# Designing an antibody Fv against a Kineococcus BON domain-containing protein

The target was a BON domain-containing protein from Kineococcus: MSDRDAARAAKSQVQDLVGSDPRVNGIGLTHVGPAWAVKVNVVDDQDYPELPEQVSGVPVVVRGVGRISAL

The starting Fv, with VH and VL each numbered sequentially: VH: EVQLVESGGGLVQPGGSLRLSCAASGYDFGDRNIHWVRQAPGKGLEWVARVRPDSGSTSYNQKFKGRFTLSVDNSKNTAYLQMNSLRAEDTAVYYCARSGLWWWGQGTLVTVSS VL: DIQMTQSPSSLSASVGDRVTITCRSSQSISISEGKSLLHWYQQKPGKAPKLLIYTTNLLQSGVPSRFSGSGSGTDFTLTISSLQPEDFATYFCSQGSSSTYTFGQGTKVEIK

Here is the predicted structure of the unmutated complex.
Amino acid sequence: MSDRDAARAAKSQVQDLVGSDPRVNGIGLTHVGPAWAVKVNVVDDQDYPELPEQVSGVPVVVRGVGRISAL
Amino acid sequence: EVQLVESGGGLVQPGGSLRLSCAASGYDFGDRNIHWVRQAPGKGLEWVARVRPDSGSTSYNQKFKGRFTLSVDNSKNTAYLQMNSLRAEDTAVYYCARSGLWWWGQGTLVTVSS
Amino acid sequence: DIQMTQSPSSLSASVGDRVTITCRSSQSISISEGKSLLHWYQQKPGKAPKLLIYTTNLLQSGVPSRFSGSGSGTDFTLTISSLQPEDFATYFCSQGSSSTYTFGQGTKVEIK
Repeated sequence: MSDRDAARAAKSQVQDLVGSDPRVNGIGLTHVGPAWAVKVNVVDDQDYPELPEQVSGVPVVVRGVGRISAL
Repeated sequence: EVQLVESGGGLVQPGGSLRLSCAASGYDFGDRNIHWVRQAPGKGLEWVARVRPDSGSTSYNQKFKGRFTLSVDNSKNTAYLQMNSLRAEDTAVYYCARSGLWWWGQGTLVTVSS
Repeated sequence: DIQMTQSPSSLSASVGDRVTITCRSSQSISISEGKSLLHWYQQKPGKAPKLLIYTTNLLQSGVPSRFSGSGSGTDFTLTISSLQPEDFATYFCSQGSSSTYTFGQGTKVEIK
């Protein structure tokens, strides 16, 4: 299984875990150094579920996008 | 190899202040949250706070809000826990831990005593 | 805050025994599809806690398969199927489903 294929499988697992949580804004793929990782975007940097550091050996990272002004 | 090293613990009088440091290495410091968790002698674990090094955003256990301030210096890959107005019940080993509480340092002892 | 209560507070057991520790939350800690960010840690005297089980039932890398976790909602269990000498320690549960962490008070497992 390629590193990208492993990351896609881990992304699906993270979606099952937190994808319905209203504090989570989106789930995607990214890199941590040279490695593929699952990226979880959260609505509020101060209010989100603490995610596992990795799933199935694939890193999981949280990125805060904050609340975005409409202007 | 991931390492988290706490320092700055010691003996302090009630009402005093102390700053703890958590020096991180072995990964990109901006990629992972840093938490502080404390353990009073012979007692259980108590989460104190977390910080996102990439933004500086913090979250606190409400018990400590106003007395403890968590910050980062990204140029030194270090998180700081500033503790003010210390009380005897703040006596504990203070651990720093990386996101999800996956990796823990060895802890630094803070003793608040007259 | 979500309070976590462990049972028992301590137990004595022999090598080879099956050990069960329970953890109960003051309210549901389910976040999605019945899944919970409920974690189990082992702590030996003078050492930092070590993660054993994350997300209710997922085994951390390097942790022996005699450790397992189960549960949902408010009720969770850590099981050691055949206790080994290195397993005498204090065990903590934690929840990370809210925006904060809270821990159980711990369960000390002692040799009989």

All structures and binding effects described here were inferred by computation rather than observed.

## CDR-H2 and the VL loops

Round 1 combined VH R52Y, VH T58N and VL L37D. On the target, VH R52 had salt-bridged D45 and hydrogen-bonded to the V62 backbone, VH T58 had bonded through its backbone to Q46, and VL L37 had rested against L17, P49 and P52. Should these edits be adopted, the prediction ran, the target would be held far more weakly. No reliable pose emerged, but losing a salt bridge and putting a charge beside hydrophobic residues were both plausible costs. The starting design remained the reference, the best so far.

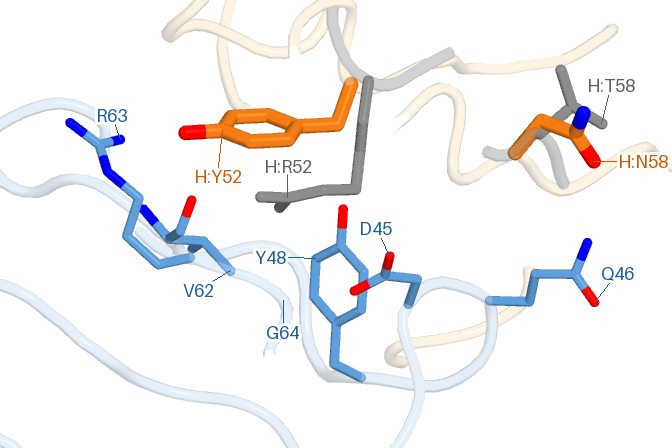
VH R52Y and T58N are overlaid on the earlier pose near target D45, Q46 and V62, with old side chains gray, new ones orange and target residues blue. Throughout, dashed lines are the polar contacts of just the one model drawn; the text counts only contacts that most of the models share.

Round 2 tried VH S57A, VL S97L and VL S99E, replacing serines that touched target D45, R23 and D47, respectively. On evaluation, this binder was predicted to bind about as strongly as the reference, which stayed. VH A57 only grazed the target, and VL E99 sat near the like-charged target D47. VL L97 kept its bond to target R23, a backbone contact that needed no serine hydroxyl.

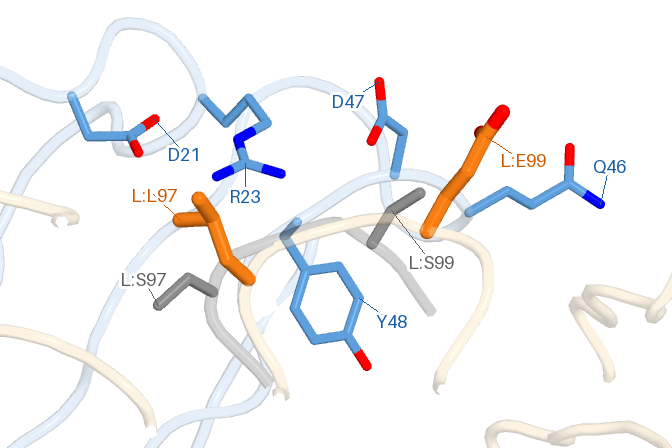
VL S99E and S97L are shown near target R23 and D47.

Round 3 made VH R52K, VH S99K and VL S99Y, where the old residues had bridged to target D45, hydrogen-bonded to E53 and touched D47. The computed verdict was that they seemed to hurt binding badly, and they were dropped. The binder could not be placed confidently, leaving the cause unclear; keeping a positive charge at VH 52 was not enough in this combination.

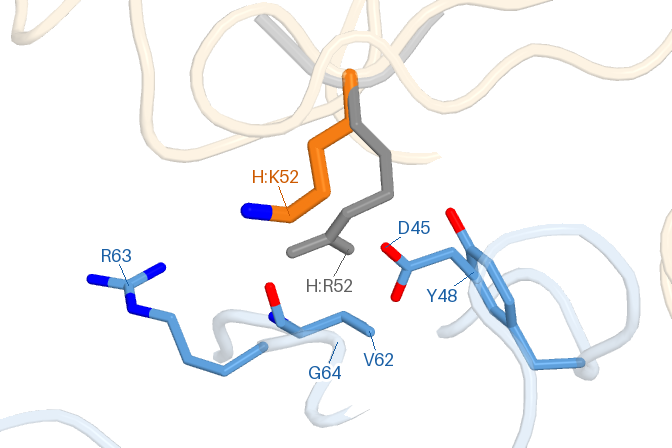
VH R52K is overlaid on the earlier pose near target D45, V62 and R63.

Round 4 introduced VH R50F, R52W and S99Y, replacing the partners of target E50, D45 and E53. With these applied, contact with the target was expected to weaken greatly, so the reference stood. There was no dependable pose, though exchanging three polar partners of acidic residues for bulky rings probably suited this surface poorly.

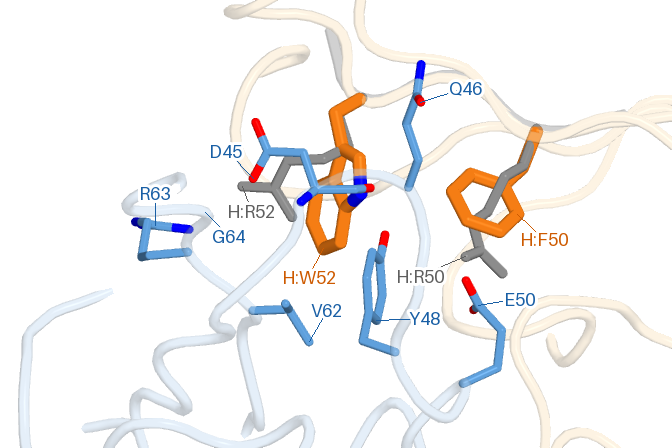
VH R52W and R50F are overlaid on the earlier pose near target D45, Y48 and E50.

## Around the target's D45 to Q54 loop

Round 5 brought VH D31E, R98K and W102F. The first two positions had formed salt bridges with target R63 and E53, while the tryptophan lay against target P52, E53 and Q54. In this binder, the edits boosted predicted binding, and it became the reference. Both bridges survived, VH F102 touched only target P52, and VL Y101 gained a hydrogen bond to target E50. A subtly better fit was possible, but no single edit could be credited.

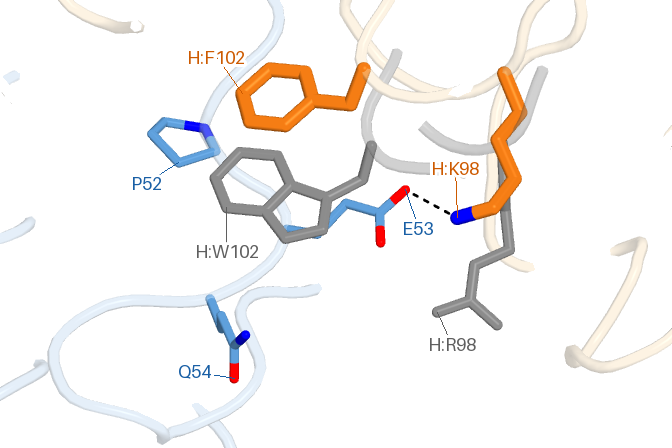
VH W102F and R98K are shown with target P52, E53 and Q54.

Round 6 tested VH T58I, at a residue whose backbone bonded to target Q46. Were it adopted, the target would be held about equally tightly in the model, and it was not kept. The isoleucine merely brushed Q46, suggesting that the bond had contributed little.

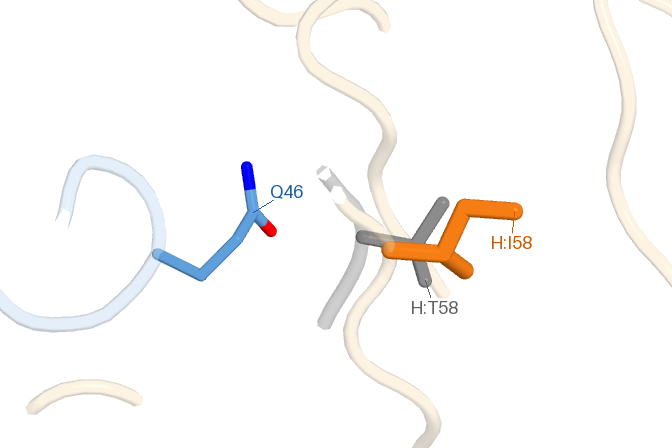
VH T58I is shown beside target Q46.

Round 7 combined VH E31D, VH F102Y and VL Y101F, at residues contacting target R63, P52 and E50, respectively. Evaluation put predicted binding level with the reference, which was retained. The bridge to R63 persisted, and VH Y102 bonded to the backbone of target E50 and L51, while VL F101 lost the hydrogen bond to E50. Gains and losses may have cancelled.

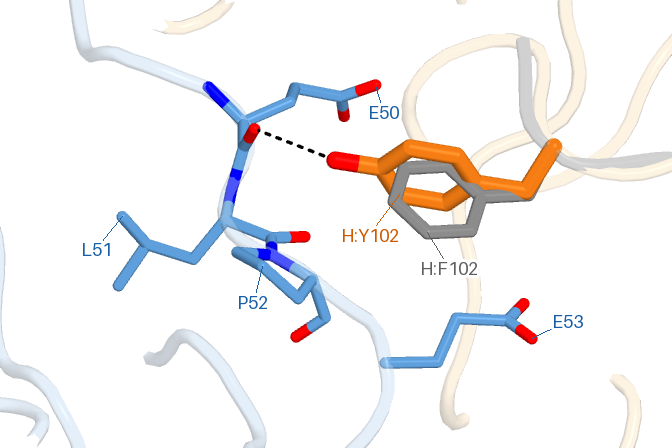
VH F102Y is shown with target E50, L51, P52 and E53.

Round 8 made VH N33K, VL S98D and VL Y101R. VH N33 had hydrogen-bonded to target Y48 and E50, VL S98 had grazed target R23, and VL Y101 had bonded to E50. By computation, the set seemed to hurt binding severely, and it was discarded. VH K33 formed a salt bridge with target E50 and VL R101 lay against that glutamate, but VH H35 lost its bond to it. Two long cations may have disrupted a closely fitted network despite their complementary charge.

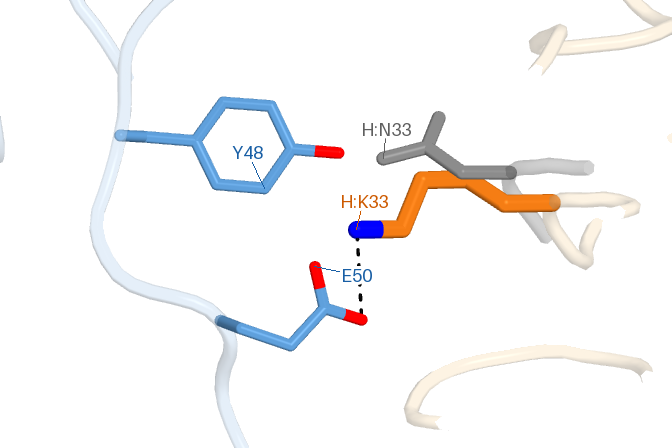
VH N33K is shown with target Y48 and E50.

Round 9 tried VH R50A, VH R52E and VL L37V. In the reference, VH R50 lightly touched target Q46 to Y48 and E50, VH R52 contacted target D45 and V62, and VL L37 met target P49. When these were applied, modelled binding weakened sharply, and none was kept. No trustworthy pose resulted; removing two positive charges and adding a negative one beside an acidic loop was a likely cause.

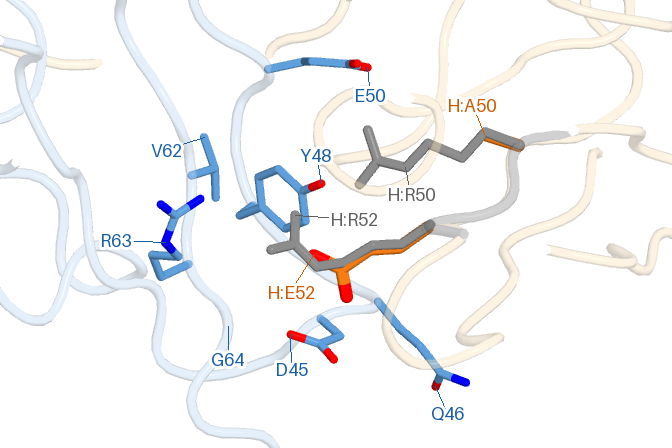
VH R52E and R50A are overlaid on the earlier pose near target D45, Y48 and E50.

## CDR-H1 and CDR-L3

Round 10 introduced VH R32L, VH K98L and VL G96I. The arginine had bonded to the backbone of target E53 and V60, the lysine had bridged to E53, and the glycine had skimmed target P49 and E50. In this binder, predicted binding was greatly reduced, so the reference held. The complex could not be modelled with confidence, but depriving E53 of two cationic neighbours may have been costly.

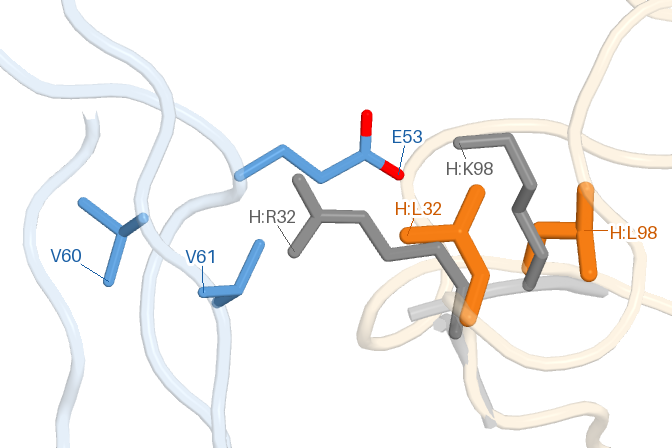
VH R32L and K98L are overlaid on the earlier pose near target E53, V60 and V61.

Round 11 changed only that glycine near target P49 and E50, with VL G96S. Should it be adopted, the target was expected to be held more tightly, and this design became the reference. The serine made no stable target contact. Elsewhere, VH F102 reached target E50 and VL L58 reached target L17, while VH N33 traded its bonds to target Y48 and E50 for one to the D45 backbone. The contacts did not clearly explain the gain, which may have been indirect.

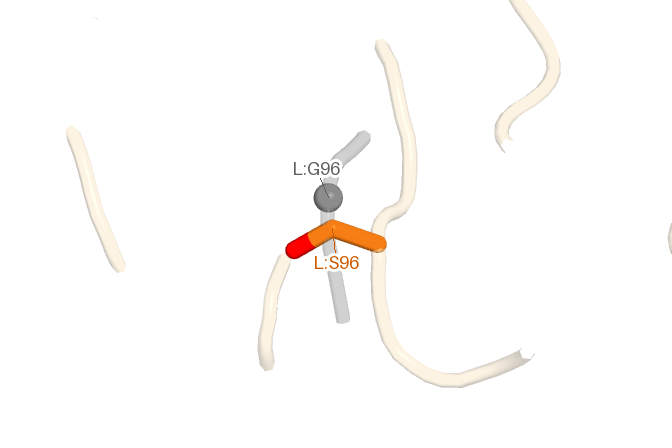
VL G96S is shown with no target residue near enough to draw.

Round 12 combined VH R32Y, VH S59T and VL Y101I. All three old residues had made hydrogen bonds to the target: to the L51 and V60 backbone, to Q46 and to E50, respectively. Once evaluated, this binder was predicted to bind far more strongly than the reference, and replaced it. The pose shifted, with VH Y32 nestling against target V32, E53 and V61, VH T59 bonding to the target Q46 backbone and VL I101 resting on target E50. VH N33 regained its bonds to target Y48 and E50. An aromatic ring against two valines offered a reasonable explanation, although no edit was tested alone.

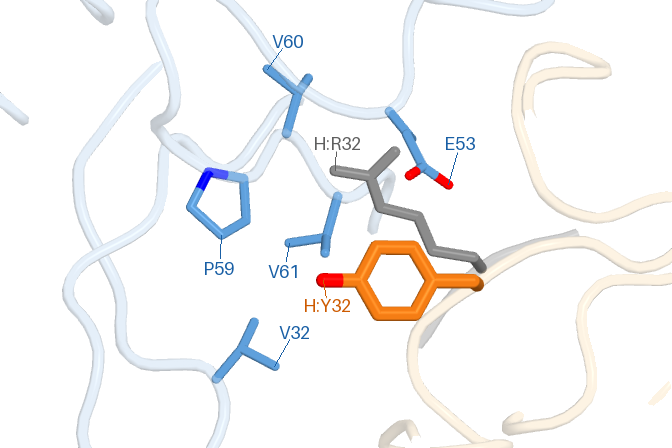
VH R32Y is shown near target V32, E53 and V61, with the old binder overlaid on the new pose.

## Around target L17 and P52

Round 13 made VH F102K, VL I31K and VL L37M. The phenylalanine had covered target P52 to Q54, both VL residues had touched target L17, and VL I31 also met target P49. The computed assessment was that the edits seemed very harmful to binding, and they were rejected. No convincing pose was found; lysines were probably poor substitutes against leucine and proline.

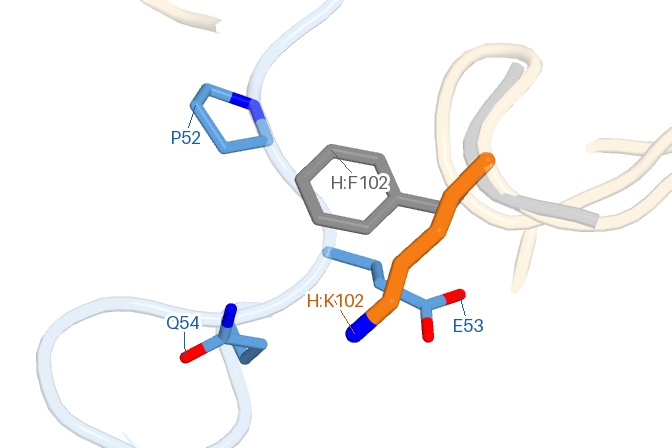
VH F102K is overlaid on the earlier pose near target P52, E53 and Q54.

Round 14 tested VL L37Y alone, at the leucine touching target L17. With it applied, the hold on the target was predicted to weaken greatly, so leucine stayed. The tyrosine reached target L17, P49 and L51, but VL I31 lost L17, and VH E31 and Y32 lost target V32. The larger ring may have nudged the partners out of register, gaining local contacts at the expense of others.

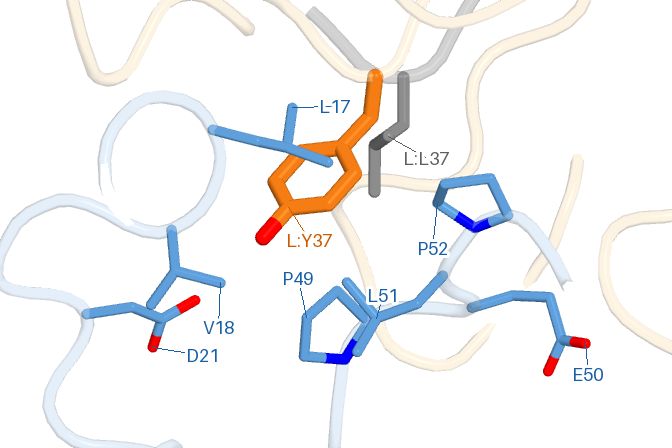
VL L37Y is shown with target L17, P49 and L51.

Round 15 tried VH F102W, VL S97L and VL S98R. VH F102 had lain along target P52 to Q54, VL S97 had bonded through its backbone to target R23, and VL S98 had just reached that arginine. In this binder, the edits sharply reduced modelled binding and were set aside. VH W102 still met target P52 and E53, and VL L97 kept its bond, but VL R98 sat close to target R23. Charge repulsion was the leading suspect, since the other two residues had been tolerated in earlier designs.

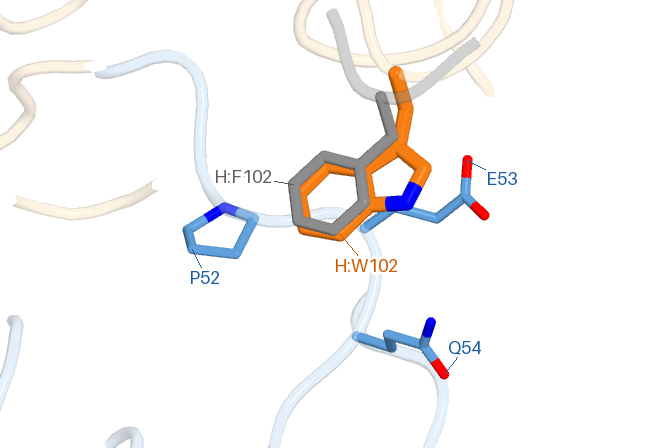
VH F102W is shown with target P52, E53 and Q54.

## The edges of CDR-H2 and CDR-L1

Round 16 made VH D54E, at a residue that scarcely reached target R63. Were it adopted, the predicted hold on the target would be about the same, so the reference stayed. The longer acid still only grazed R63, apparently too peripheral to matter.

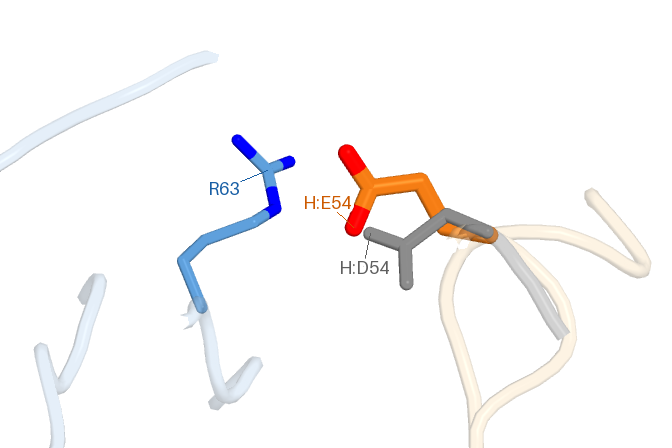
VH D54E is shown near target R63.

Round 17 revisited VH T58I, with the threonine now only brushing target Q46. This binder was computed to bind about as strongly as the reference, and was not carried forward. The isoleucine made similarly faint contact, again suggesting a permissive position.

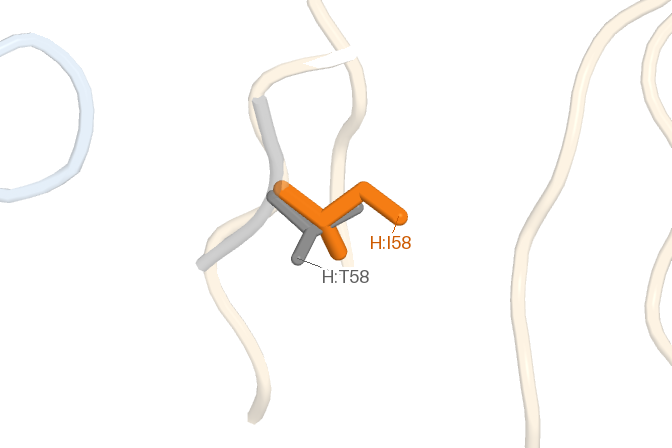
VH T58I is shown with no target residue within drawing range.

Round 18 combined VH E31D, VH S57A and VL I31V. The glutamate had contacted target V32 and R63, the serine had bonded to the target D45 backbone, and the isoleucine had touched target L17 and P49. The edits seemed not to matter for predicted binding, and the reference stood. VH D31 kept both contacts, VH A57 touched D45 without the bond, and VL V31 met target L17 and V18. These modest trims probably preserved the chemistry that counted.

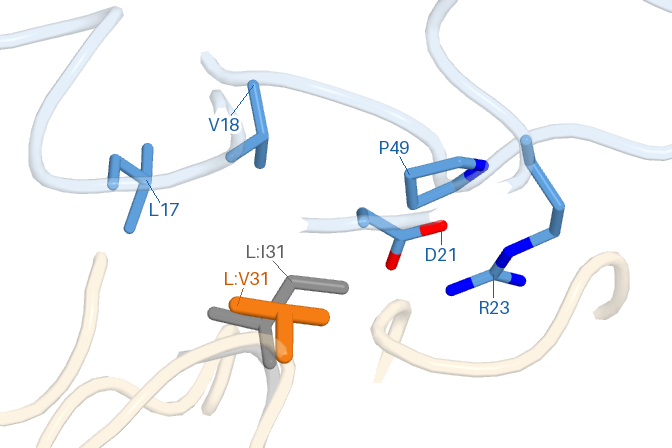
VL I31V is shown with target L17, V18 and P49.

## The whole interface

The best design came from round 12 and was predicted to bind far better than the start, with a confidently modelled interface. It carried VH D31E, R32Y, S59T, R98K and W102F, with VL G96S and Y101I.

Its sequence was: VH: EVQLVESGGGLVQPGGSLRLSCAASGYDFGEYNIHWVRQAPGKGLEWVARVRPDSGSTTYNQKFKGRFTLSVDNSKNTAYLQMNSLRAEDTAVYYCAKSGLFWWGQGTLVTVSS VL: DIQMTQSPSSLSASVGDRVTITCRSSQSISISEGKSLLHWYQQKPGKAPKLLIYTTNLLQSGVPSRFSGSGSGTDFTLTISSLQPEDFATYFCSQSSSSTITFGQGTKVEIK

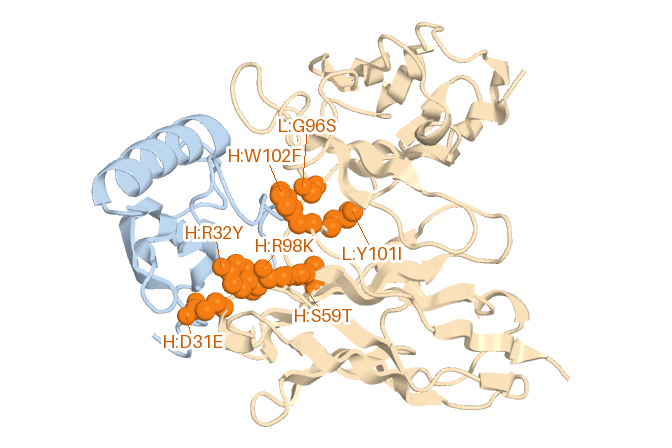
The final complex shows the target in pale blue, the binder in pale orange and side chains differing from the start as orange spheres.

The predictions favored cationic and polar partners for the target's acidic loop: VH R52 for D45, VH R50, N33 and H35 for E50, and VH K98 and W103 for E53. Every variant replacing VH R52 fared far worse, although always alongside other edits. Opposite target R63, either acid served at VH 31.

Around those charges, they favored well-sized nonpolar contacts: tyrosine at VH 32 against target V32 and V61, an aromatic ring at VH 102 over target P52, and aliphatic residues at VL 31 and 37 against target L17. Near target E50, serine was preferred to glycine at VL 96, the only gain traced to a single edit, and isoleucine fitted at VL 101. VH 54, 57 and 58 tolerated modest changes without benefit.

The predictions argued against a bulky ring at VL 37 and, less certainly because the edits came in groups, against charges facing target L17 or P52, arginine beside target R23, extra long cations crowded around target E50, and removal of the cations that already met the acidic loop.